The target is the bacterial large ribosomal subunit protein uL29.

Target sequence: MNIVEIRALSDEDLLNSLEDQKEAVFNLRFQAATSQLEDMNAIRRTRRDIARIKLVVRERELAAQQGNQPSAPREKSKKGGKK

Starting nanobody, numbered sequentially along the chain: QVQLQESGGGLVQAGGSLRLSCAASGRTDSIYAMGWYRQAPGKEREFVATILKSGGTAYADSVKGRFTISRDNAKNTVYLQMNSLKPEDTAVYYCAARGRERDSSTGLLIGYQYYWGQGTQVTVSS

Predicted starting complex, target first:
Amino acid sequence: MNIVEIRALSDEDLLNSLEDQKEAVFNLRFQAATSQLEDMNAIRRTRRDIARIKLVVRERELAAQQGNQPSAPREKSKKGGKK
Amino acid sequence: QVQLQESGGGLVQAGGSLRLSCAASGRTDSIYAMGWYRQAPGKEREFVATILKSGGTAYADSVKGRFTISRDNAKNTVYLQMNSLKPEDTAVYYCAARGRERDSSTGLLIGYQYYWGQGTQVTVSS
């Protein structure tokens, strides 16, 4: 998944995608352990997607915390393109 | 499975417009995102635009303000309106869809199924 695409997801779709990818990694690791995994890069690609999704989840969590805080100064710098 | 059929490509002069269509058929209720990618000769396939089942959209920076993606949920069809076309937009445009993939023998979720159309050529002459 592209980071631009991930950032377009609703909160619900983002969290569902995260849970789906975690489940997929577990199942792929099982297939690898039983010598049934045909695509040897699938685990790596899925883990990369998980990392991108977690980044966006964290960004949104921080934004929600700023909405809960009083008028204290809060920096909300975001950085794209990490890793 | 899901089948994707693109249409609307062709030859157009710079500054012109085209509208691409992509119709999805088959097991379309599992699809939660549809979009467009493009690949110019000798280059990697690159993201162009996506639209979610919820209606959210995203665009590559190189096409923002010129391209618009839309969806007709009743027809499982997405459209890419391409305006102010430039020669650098010349590529094969692929429709893409994402749905959940399950292993056929176990039923276990093993990732997202990516479905691709065969592509439609867009050529922008100067």
């Amino acid at each position: 998944m592209n980071i631009v695409e991930i950032r377009a997801l609703s909160d619900e779709d983002l969290l569902n995608s995260l849970e789906d990818q975690k489940e997929a990694v577990f199942n792929l690791r099982f297939q690898a352990a039983t010598s049934q995994l045909e695509d040897m890069n699938a685990i790596r690609r899925t883990r990369r997607d998980i990392a991108r999704i977690k980044l966006v989840v964290r960004e949104r969590e921080l934004a929600a915390q700023q909405g809960n805080q009083p008028s204290a100064p809060r920096e909300k710098s975001k950085k794209g393109g990490k890793k | 499975q899901v089948q994707l059929q693109e249409s609307g490509g062709g030859l157009v002069q710079a500054g012109g417009s085209l509208r691409l269509s992509c119709a999805a058929s088959g097991r379309t209720d599992s699809i939660y995102a549809m979009g467009w990618y493009r690949q110019a000769p000798g280059k990697e396939r690159e993201f162009v635009a996506t639209i979610l089942k919820s209606g959210g959209t995203a665009y590559a920076d190189s096409v923002k303000g010129r391209f618009t993606i839309s969806r007709d949920n009743a027809k499982n069809t997405v459209y890419l309106q391409m305006n102010s076309l430039k020669p650098e937009d010349t590529a094969v445009y692929y429709c893409a869809a994402r749905g959940r993939e399950r292993d056929s023998s176990t039923g276990l979720l093993i990732g997202y199924q990516y479905y691709w159309g065969q592509g439609t050529q867009v050529t922008v002459s100067s």

Every structure and binding outcome here is predicted by computation, and none has been measured.

The first variant changes Gly56 to Leu in the binder's CDR2, and Ile110 to Thr and Gly111 to Asp in CDR3. It comes out behind in the prediction, so the starting nanobody remains the working design. Gly56 has no stable partner, Ile110 grazes the target helix from Ala24 to Gln31, and Gly111 lies just against target Ala24. The variant cannot be placed reliably on the target. A charged side chain at 111 may fit poorly so near the helix, but the three effects cannot be separated.

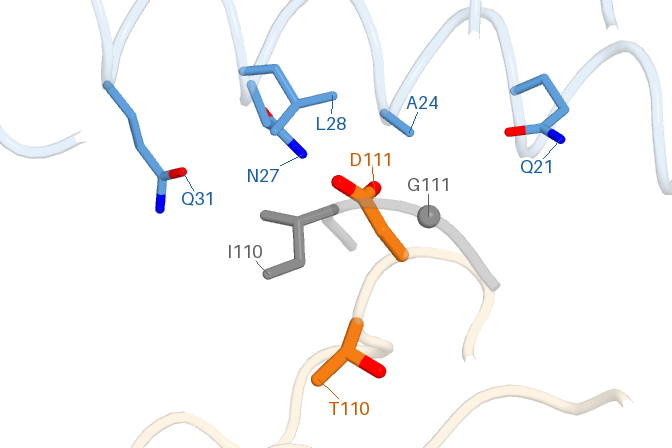
Ile110 to Thr and Gly111 to Asp are overlaid on the earlier pose, with old side chains gray, new ones orange, and target Gln21, Ala24, Asn27, Leu28 and Gln31 blue. Throughout, dashed lines are the polar contacts of just the one model drawn; the discussion ignores those that don't recur across predictions.

Changing Leu52 to Gly in CDR2 and Arg102 to Tyr in CDR3 is predicted to improve binding, and both replacements enter the working design. Leu52 only brushes target Asp13, whereas Gly52 also lies near target Ala8 and Leu9. Binder Ser54 gains hydrogen bonds to target Ser10 and Asp13, and binder Tyr114 settles against target Glu5. Neither residue at 102 holds a steady contact, so the likelier explanation is that removing the leucine lets CDR2 approach more closely.

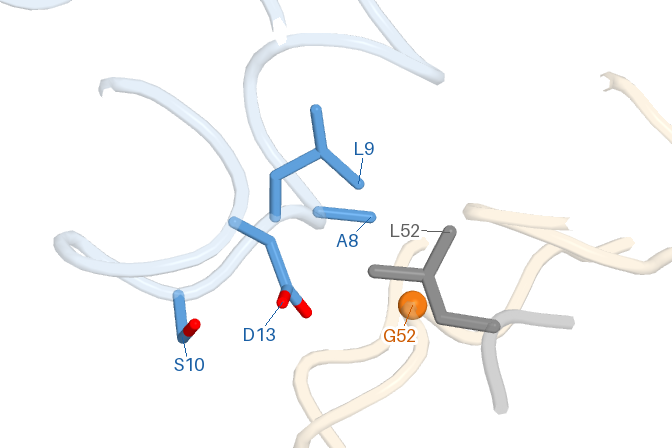
Leu52 to Gly is shown beside target Ala8, Leu9, Ser10 and Asp13.

With Arg100 to Tyr and Leu108 to Ser, both in CDR3, predicted affinity falls sharply. In the working design, Arg100 rests against target Asp20 and forms a salt bridge with it, while Leu108 covers target Asn27. Tyrosine lacks the positive charge and serine offers little packing surface. Either loss could explain why no convincing complex emerges, and the pair is dropped.

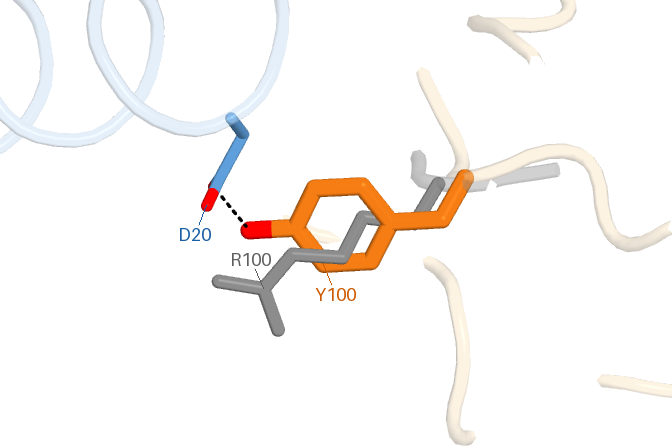
Arg100 to Tyr is shown with target Asp20.

The next variant combines Arg100 to Tyr and Leu108 to Ser with Tyr112 to Glu, and comes out far behind the working design in the prediction. Tyr112, also in CDR3, lies against target Met1, Ser17, Asp20 and Gln21 and hydrogen bonds to that aspartate, which a glutamate might repel. There is no dependable pose, however, and the other two replacements do heavy damage without it, so the effect of Glu112 is unknown.

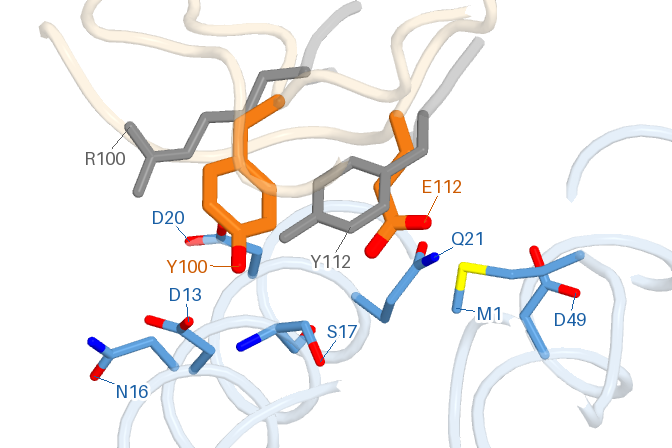
Tyr112 to Glu and Arg100 to Tyr are laid onto the earlier pose, near target Met1, Ser17, Asp20 and Gln21.

Ala58 to Tyr in CDR2, together with Ile110 to Val and Tyr112 to Ser in CDR3, is predicted to be advantageous, and all three are carried forward. Ala58 scarcely reaches the target, but the larger tyrosine packs against target Val4 and Arg7. Val110 keeps the hydrophobic contact that isoleucine makes with target Leu28. Ser112 gives up the ring's packing and hydrogen bond, leaving only glancing contact with target Met1, Gln21 and Asp49.

The surrounding interface shifts too. Binder Tyr32 gains a hydrogen bond to target Gln21, binder Ala33 meets target Glu5, and binder Tyr114 bonds to the backbone of target Asn2. Meanwhile, binder Ser54 loses its bond to target Ser10, and binder Arg100 its packing against target Asp20. The new packing at 58 may help, as may room made for CDR1 by the smaller residue at 112, but no single replacement can be credited.

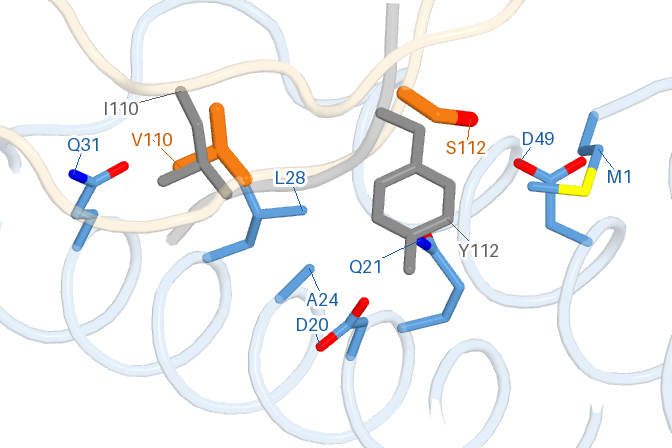
Tyr112 to Ser and Ile110 to Val appear among target Met1, Asp20, Gln21, Leu28 and Asp49.

A variant carrying Tyr58 to Glu, Gly111 to Ser and Tyr114 to Ser is predicted to impair binding severely and is discarded. It removes two aromatic rings, one lying on target Val4 and Arg7 and the other engaging target Asn2 and Glu5. It also adds a side chain where Gly111 skims target Gln21, Ala24 and Thr46. Lost packing and crowding are both plausible causes, though there is no trustworthy pose to distinguish them.

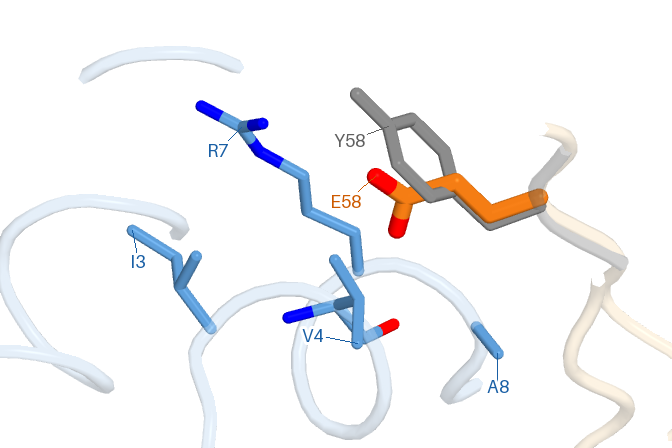
Tyr58 to Glu is superimposed on the earlier pose beside target Ile3, Val4, Arg7 and Ala8.

Predicted affinity rises with the single CDR3 replacement Tyr114 to Lys, which joins the working design. The tyrosine's hydrogen bonds to target Asn2 and Glu5, and its packing against the latter, give way to a salt bridge with Glu5. Binder Arg98 also moves its salt bridge from target Asp49 to Glu5 and packs there, while binder Ala33 and Tyr37 lose their contacts with that glutamate. A flexible, positive side chain appears to suit this acidic spot better than a neutral ring.

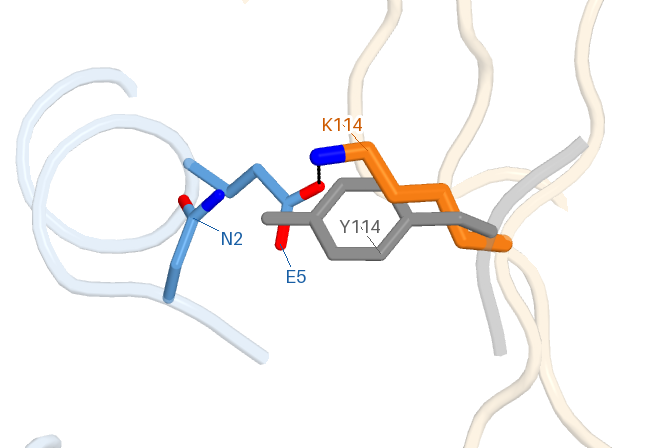
Tyr114 to Lys is shown with target Asn2 and Glu5.

Reverting binder Tyr102 to Arg leaves predicted binding about the same, and the working design keeps tyrosine. Neither side chain has a lasting contact with the target. This supports the inference that Gly52 accounts for the gain when positions 52 and 102 change together.

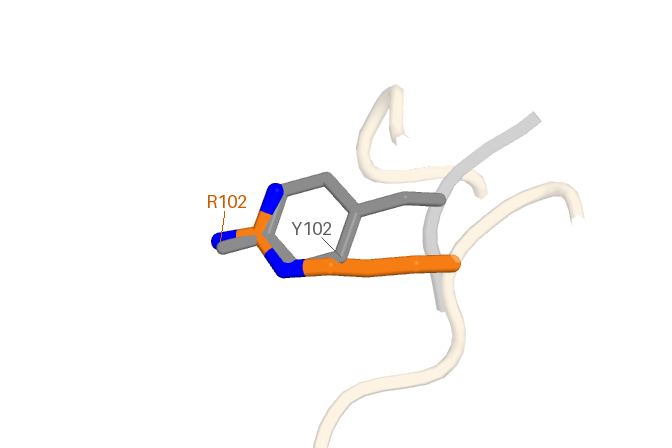
Tyr102 to Arg is shown with no target residue near enough to draw.

Changing Thr50 to Tyr and Lys53 to Tyr in CDR2, along with Gly111 to Thr, is predicted to be highly damaging, and none is kept. Thr50 sits against target Val4, while Lys53 only grazes target Asp13. A bulky ring at 50 or a branched side chain at 111 could crowd the interface, but the variant finds no well-defined placement that would confirm this.

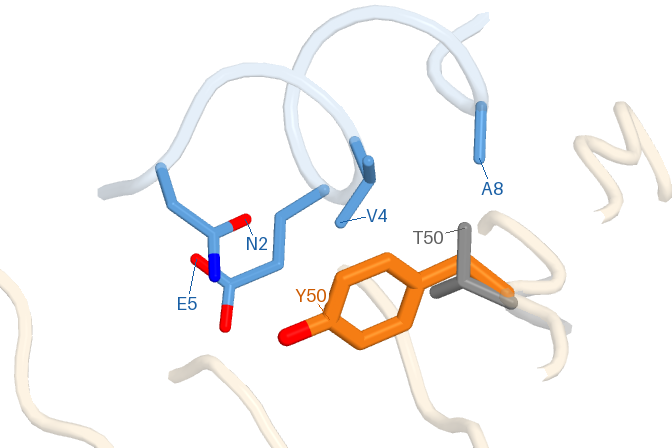
Thr50 to Tyr is overlaid on the earlier pose near target Asn2, Val4, Glu5 and Ala8.

On its own, Arg98 to Asp in CDR3 comes out far behind in the prediction, so arginine stays. Arg98 packs against target Met1 and Glu5 and pairs with the glutamate's charge. Aspartate still touches Met1, but it puts a negative charge close to Glu5. Repulsion in place of attraction is the likely cause.

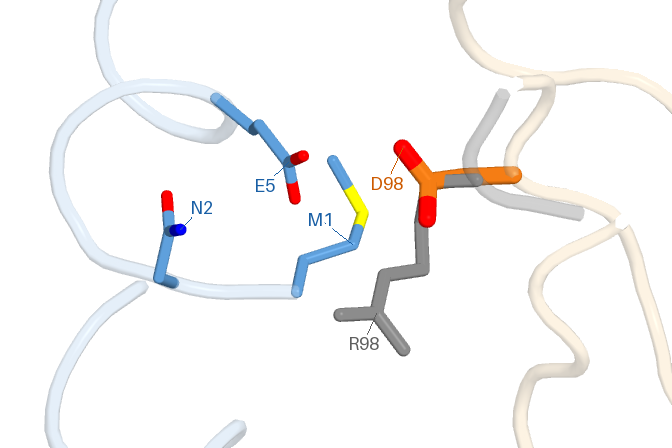
Arg98 to Asp is shown beside target Met1, Asn2 and Glu5.

Pairing Arg98 to Asn with Val110 to Trp makes predicted affinity fall steeply, and the working design is unchanged. Asparagine cannot form the salt bridge to target Glu5, and tryptophan may be too large for the place where valine meets target Leu28. The variant yields no reliable complex, and the loss cannot be assigned to either replacement.

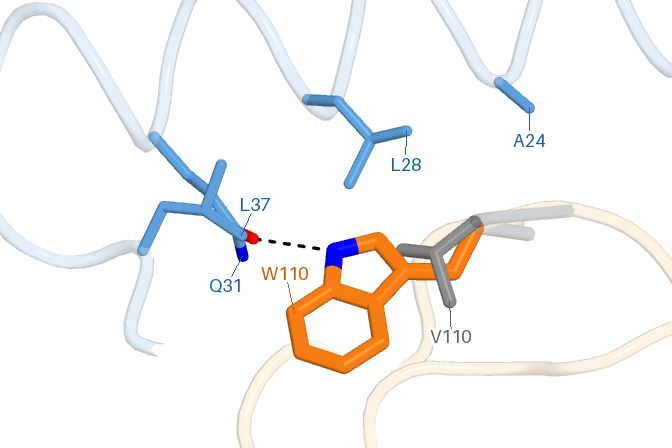
Val110 to Trp appears with target Ala24, Leu28, Gln31 and Leu37.

Together, Gly56 to Trp, Leu108 to Trp and Gly111 to Tyr are predicted to impair binding greatly and are set aside. Beforehand, Gly56 lightly touches target Ala8, Leu108 rests on target Asn27, and Gly111 lies close to target Ala24. Three large aromatic side chains may be more than these sites can hold, although the modelled arrangement is too uncertain to locate a clash.

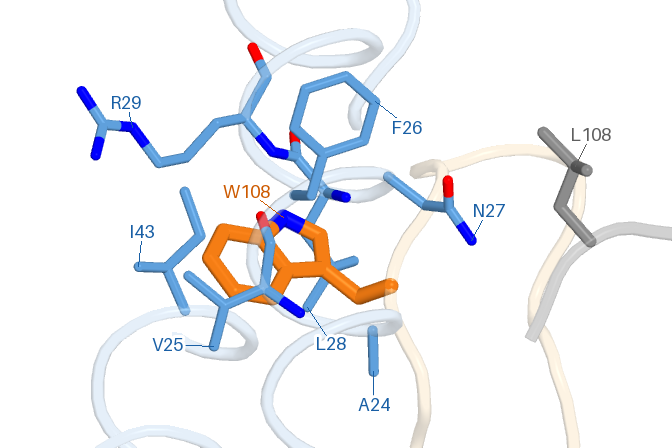
Leu108 to Trp is laid onto the earlier pose beside target residues Ala24 through Arg29 and Ile43.

Gly56 to Arg is predicted to be tolerated, with no clear gain, and glycine is retained. The arginine reaches target Ala8, Leu9 and Arg60 and hydrogen bonds to the backbone of target Arg7. Binder Gly52 also gains a backbone hydrogen bond with target Ala8. The new positive charge sits near that of target Arg60, however, which may cancel the benefit of the added contacts.

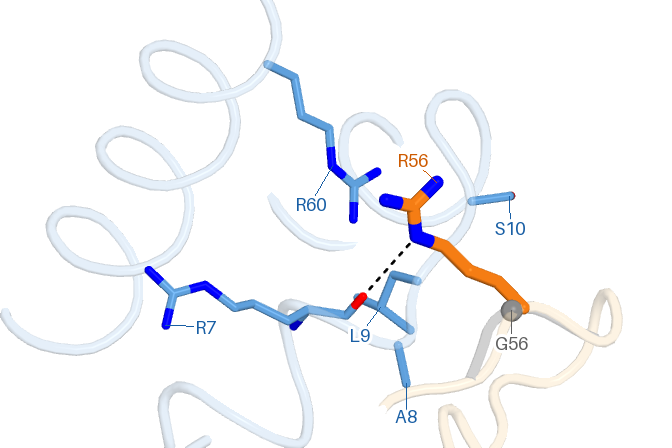
Gly56 to Arg is shown among target Arg7, Ala8, Leu9, Ser10 and Arg60.

With Arg100 to His and Asp103 to Thr in CDR3, the variant comes out behind in the prediction and is not adopted. The salt bridge from position 100 to target Asp20 becomes a hydrogen bond, and the hydrogen bond from 103 to target Gln31 fades to a light touch. Binder Ala33 regains its packing against target Glu5, apparently too little to make up for the weaker polar contacts.

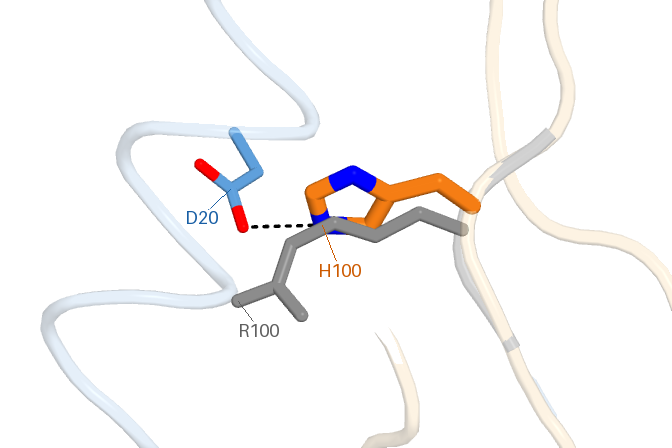
Arg100 to His is shown with target Asp20.

Predicted affinity holds roughly level for Arg98 to Ser, and the working design keeps arginine. Serine maintains contact with target Met1 and makes a hydrogen bond to target Glu5 in place of the salt bridge. Binder Ala33 packs against that glutamate, and binder Ser112 gains hydrogen bonds to target Asp49 and the Met1 backbone. A positive charge at 98 therefore seems dispensable, which points to repulsion as the main problem with aspartate there.

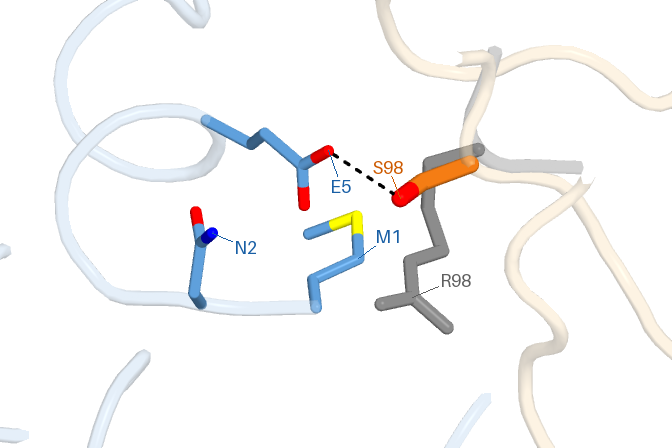
Arg98 to Ser appears beside target Met1, Asn2 and Glu5.

Leu109 to Ile in CDR3 comes out about even in the prediction, so leucine stays. Both isomers pack against target Asp20 and Glu23 and hydrogen bond through their backbone to target Asn27. Isoleucine adds contact with target Ala24, binder Arg100 regains packing against target Asp20, and the backbone of binder Gly111 bonds to target Gln21. The contacts do not explain why these additions bring no gain.

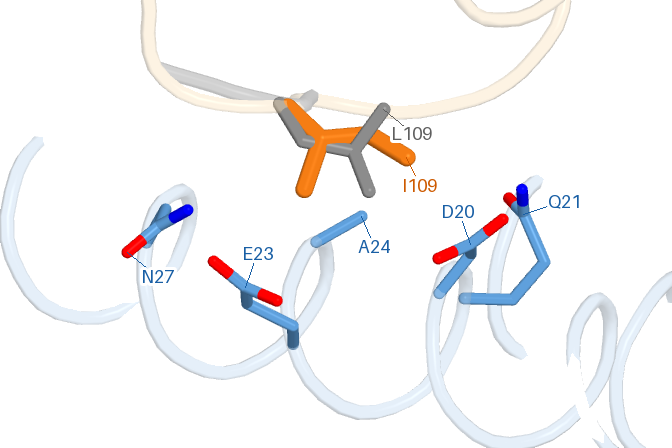
Leu109 to Ile is shown against target Asp20, Gln21, Glu23, Ala24 and Asn27.

In CDR2, Thr57 to Val is predicted to make little difference and is not carried forward. Threonine only just reaches target Ala8, and the similarly sized valine has no stable contact, suggesting that the hydroxyl contributes little to the interface.

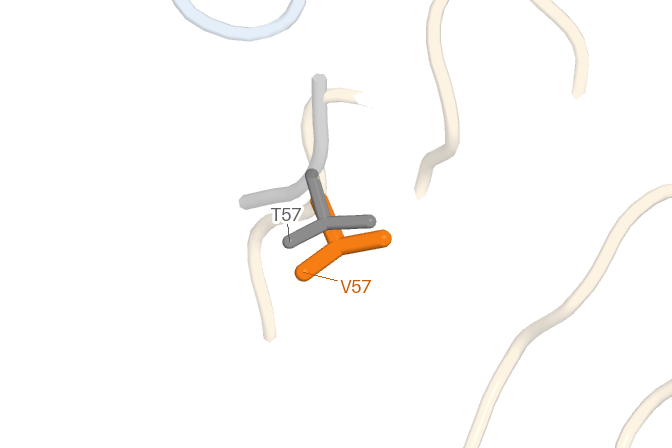
Thr57 to Val is shown without target residues, as none lies close enough.

A variant with Tyr58 to Met, Leu108 to Asp and Gly111 to Arg is predicted to be very damaging and is dropped. It takes the ring away from target Val4 and Arg7, swaps the leucine on target Asn27 for a short acid, and adds a long, charged side chain near target Ala24. Any of these could contribute, and no credible pose is available to tell them apart.

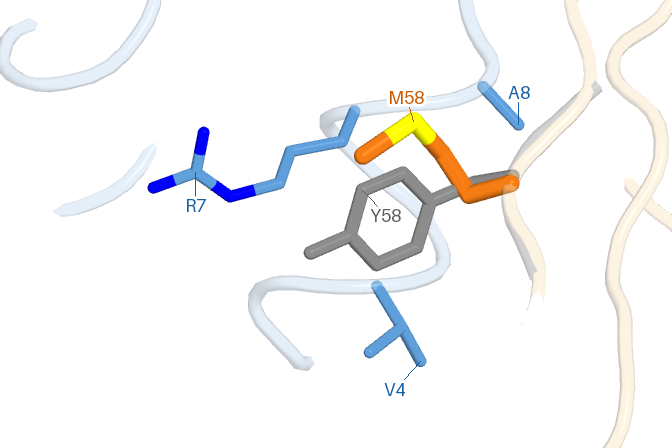
Tyr58 to Met is superimposed on the earlier pose near target Val4, Arg7 and Ala8.

The best design overall carries Leu52 to Gly, Ala58 to Tyr, Arg102 to Tyr, Ile110 to Val, Tyr112 to Ser and Tyr114 to Lys. It comes out far ahead of the starting nanobody in the prediction, and its interface is modelled with confidence.

Final sequence: QVQLQESGGGLVQAGGSLRLSCAASGRTDSIYAMGWYRQAPGKEREFVATIGKSGGTYYADSVKGRFTISRDNAKNTVYLQMNSLKPEDTAVYYCAARGREYDSSTGLLVGSQKYWGQGTQVTVSS

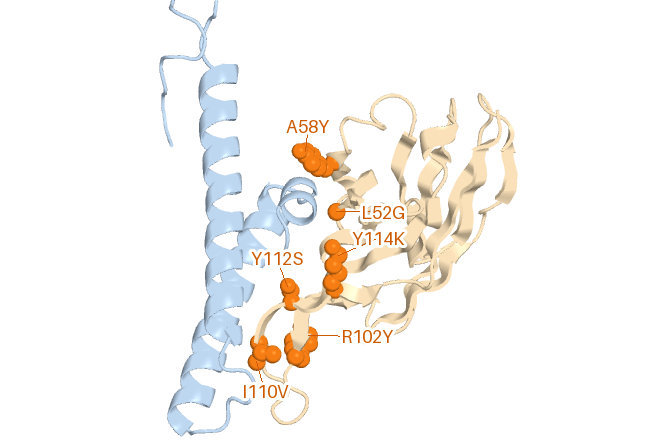
The whole final complex is shown with the target pale blue, the binder pale orange, and side chains that differ from the start as orange spheres.

The predictions favor a binder that covers both the target's N-terminal segment and the helix face from Ser17 to Gln31. At the N-terminal end, binder Phe47, Thr50 and Tyr58 supply packing surface around target Val4, with the tyrosine extending to target Arg7. Target Glu5 is best served by a positive side chain at binder position 114, supported by arginine or serine at 98. Glycine at binder position 52 appears to help neighboring Ser54 hydrogen bond to target Asp13, and binder Tyr37 adds a hydrogen bond to target Asn2.

Along the helix, the favored designs pair binder Arg100 with target Asp20 and binder Asp103 with target Gln31. Medium-sized aliphatic side chains at binder positions 108, 109 and 110 lie on target Asn27, Glu23 and Leu28, respectively. Binder position 112 can be small, with the binder's Tyr32 then engaging target Met1, Ser17, Asp20 and Gln21. Binder positions 56, 57 and 102 each tolerate the one replacement tried there alone.

The clearest thing to avoid is a negative charge at binder position 98, next to target Glu5. The predictions also disfavor every variant that replaces the binder's Arg100, Leu108 or Gly111, or puts a large ring at 50 or 110, although those warnings rest only on replacements made in combination.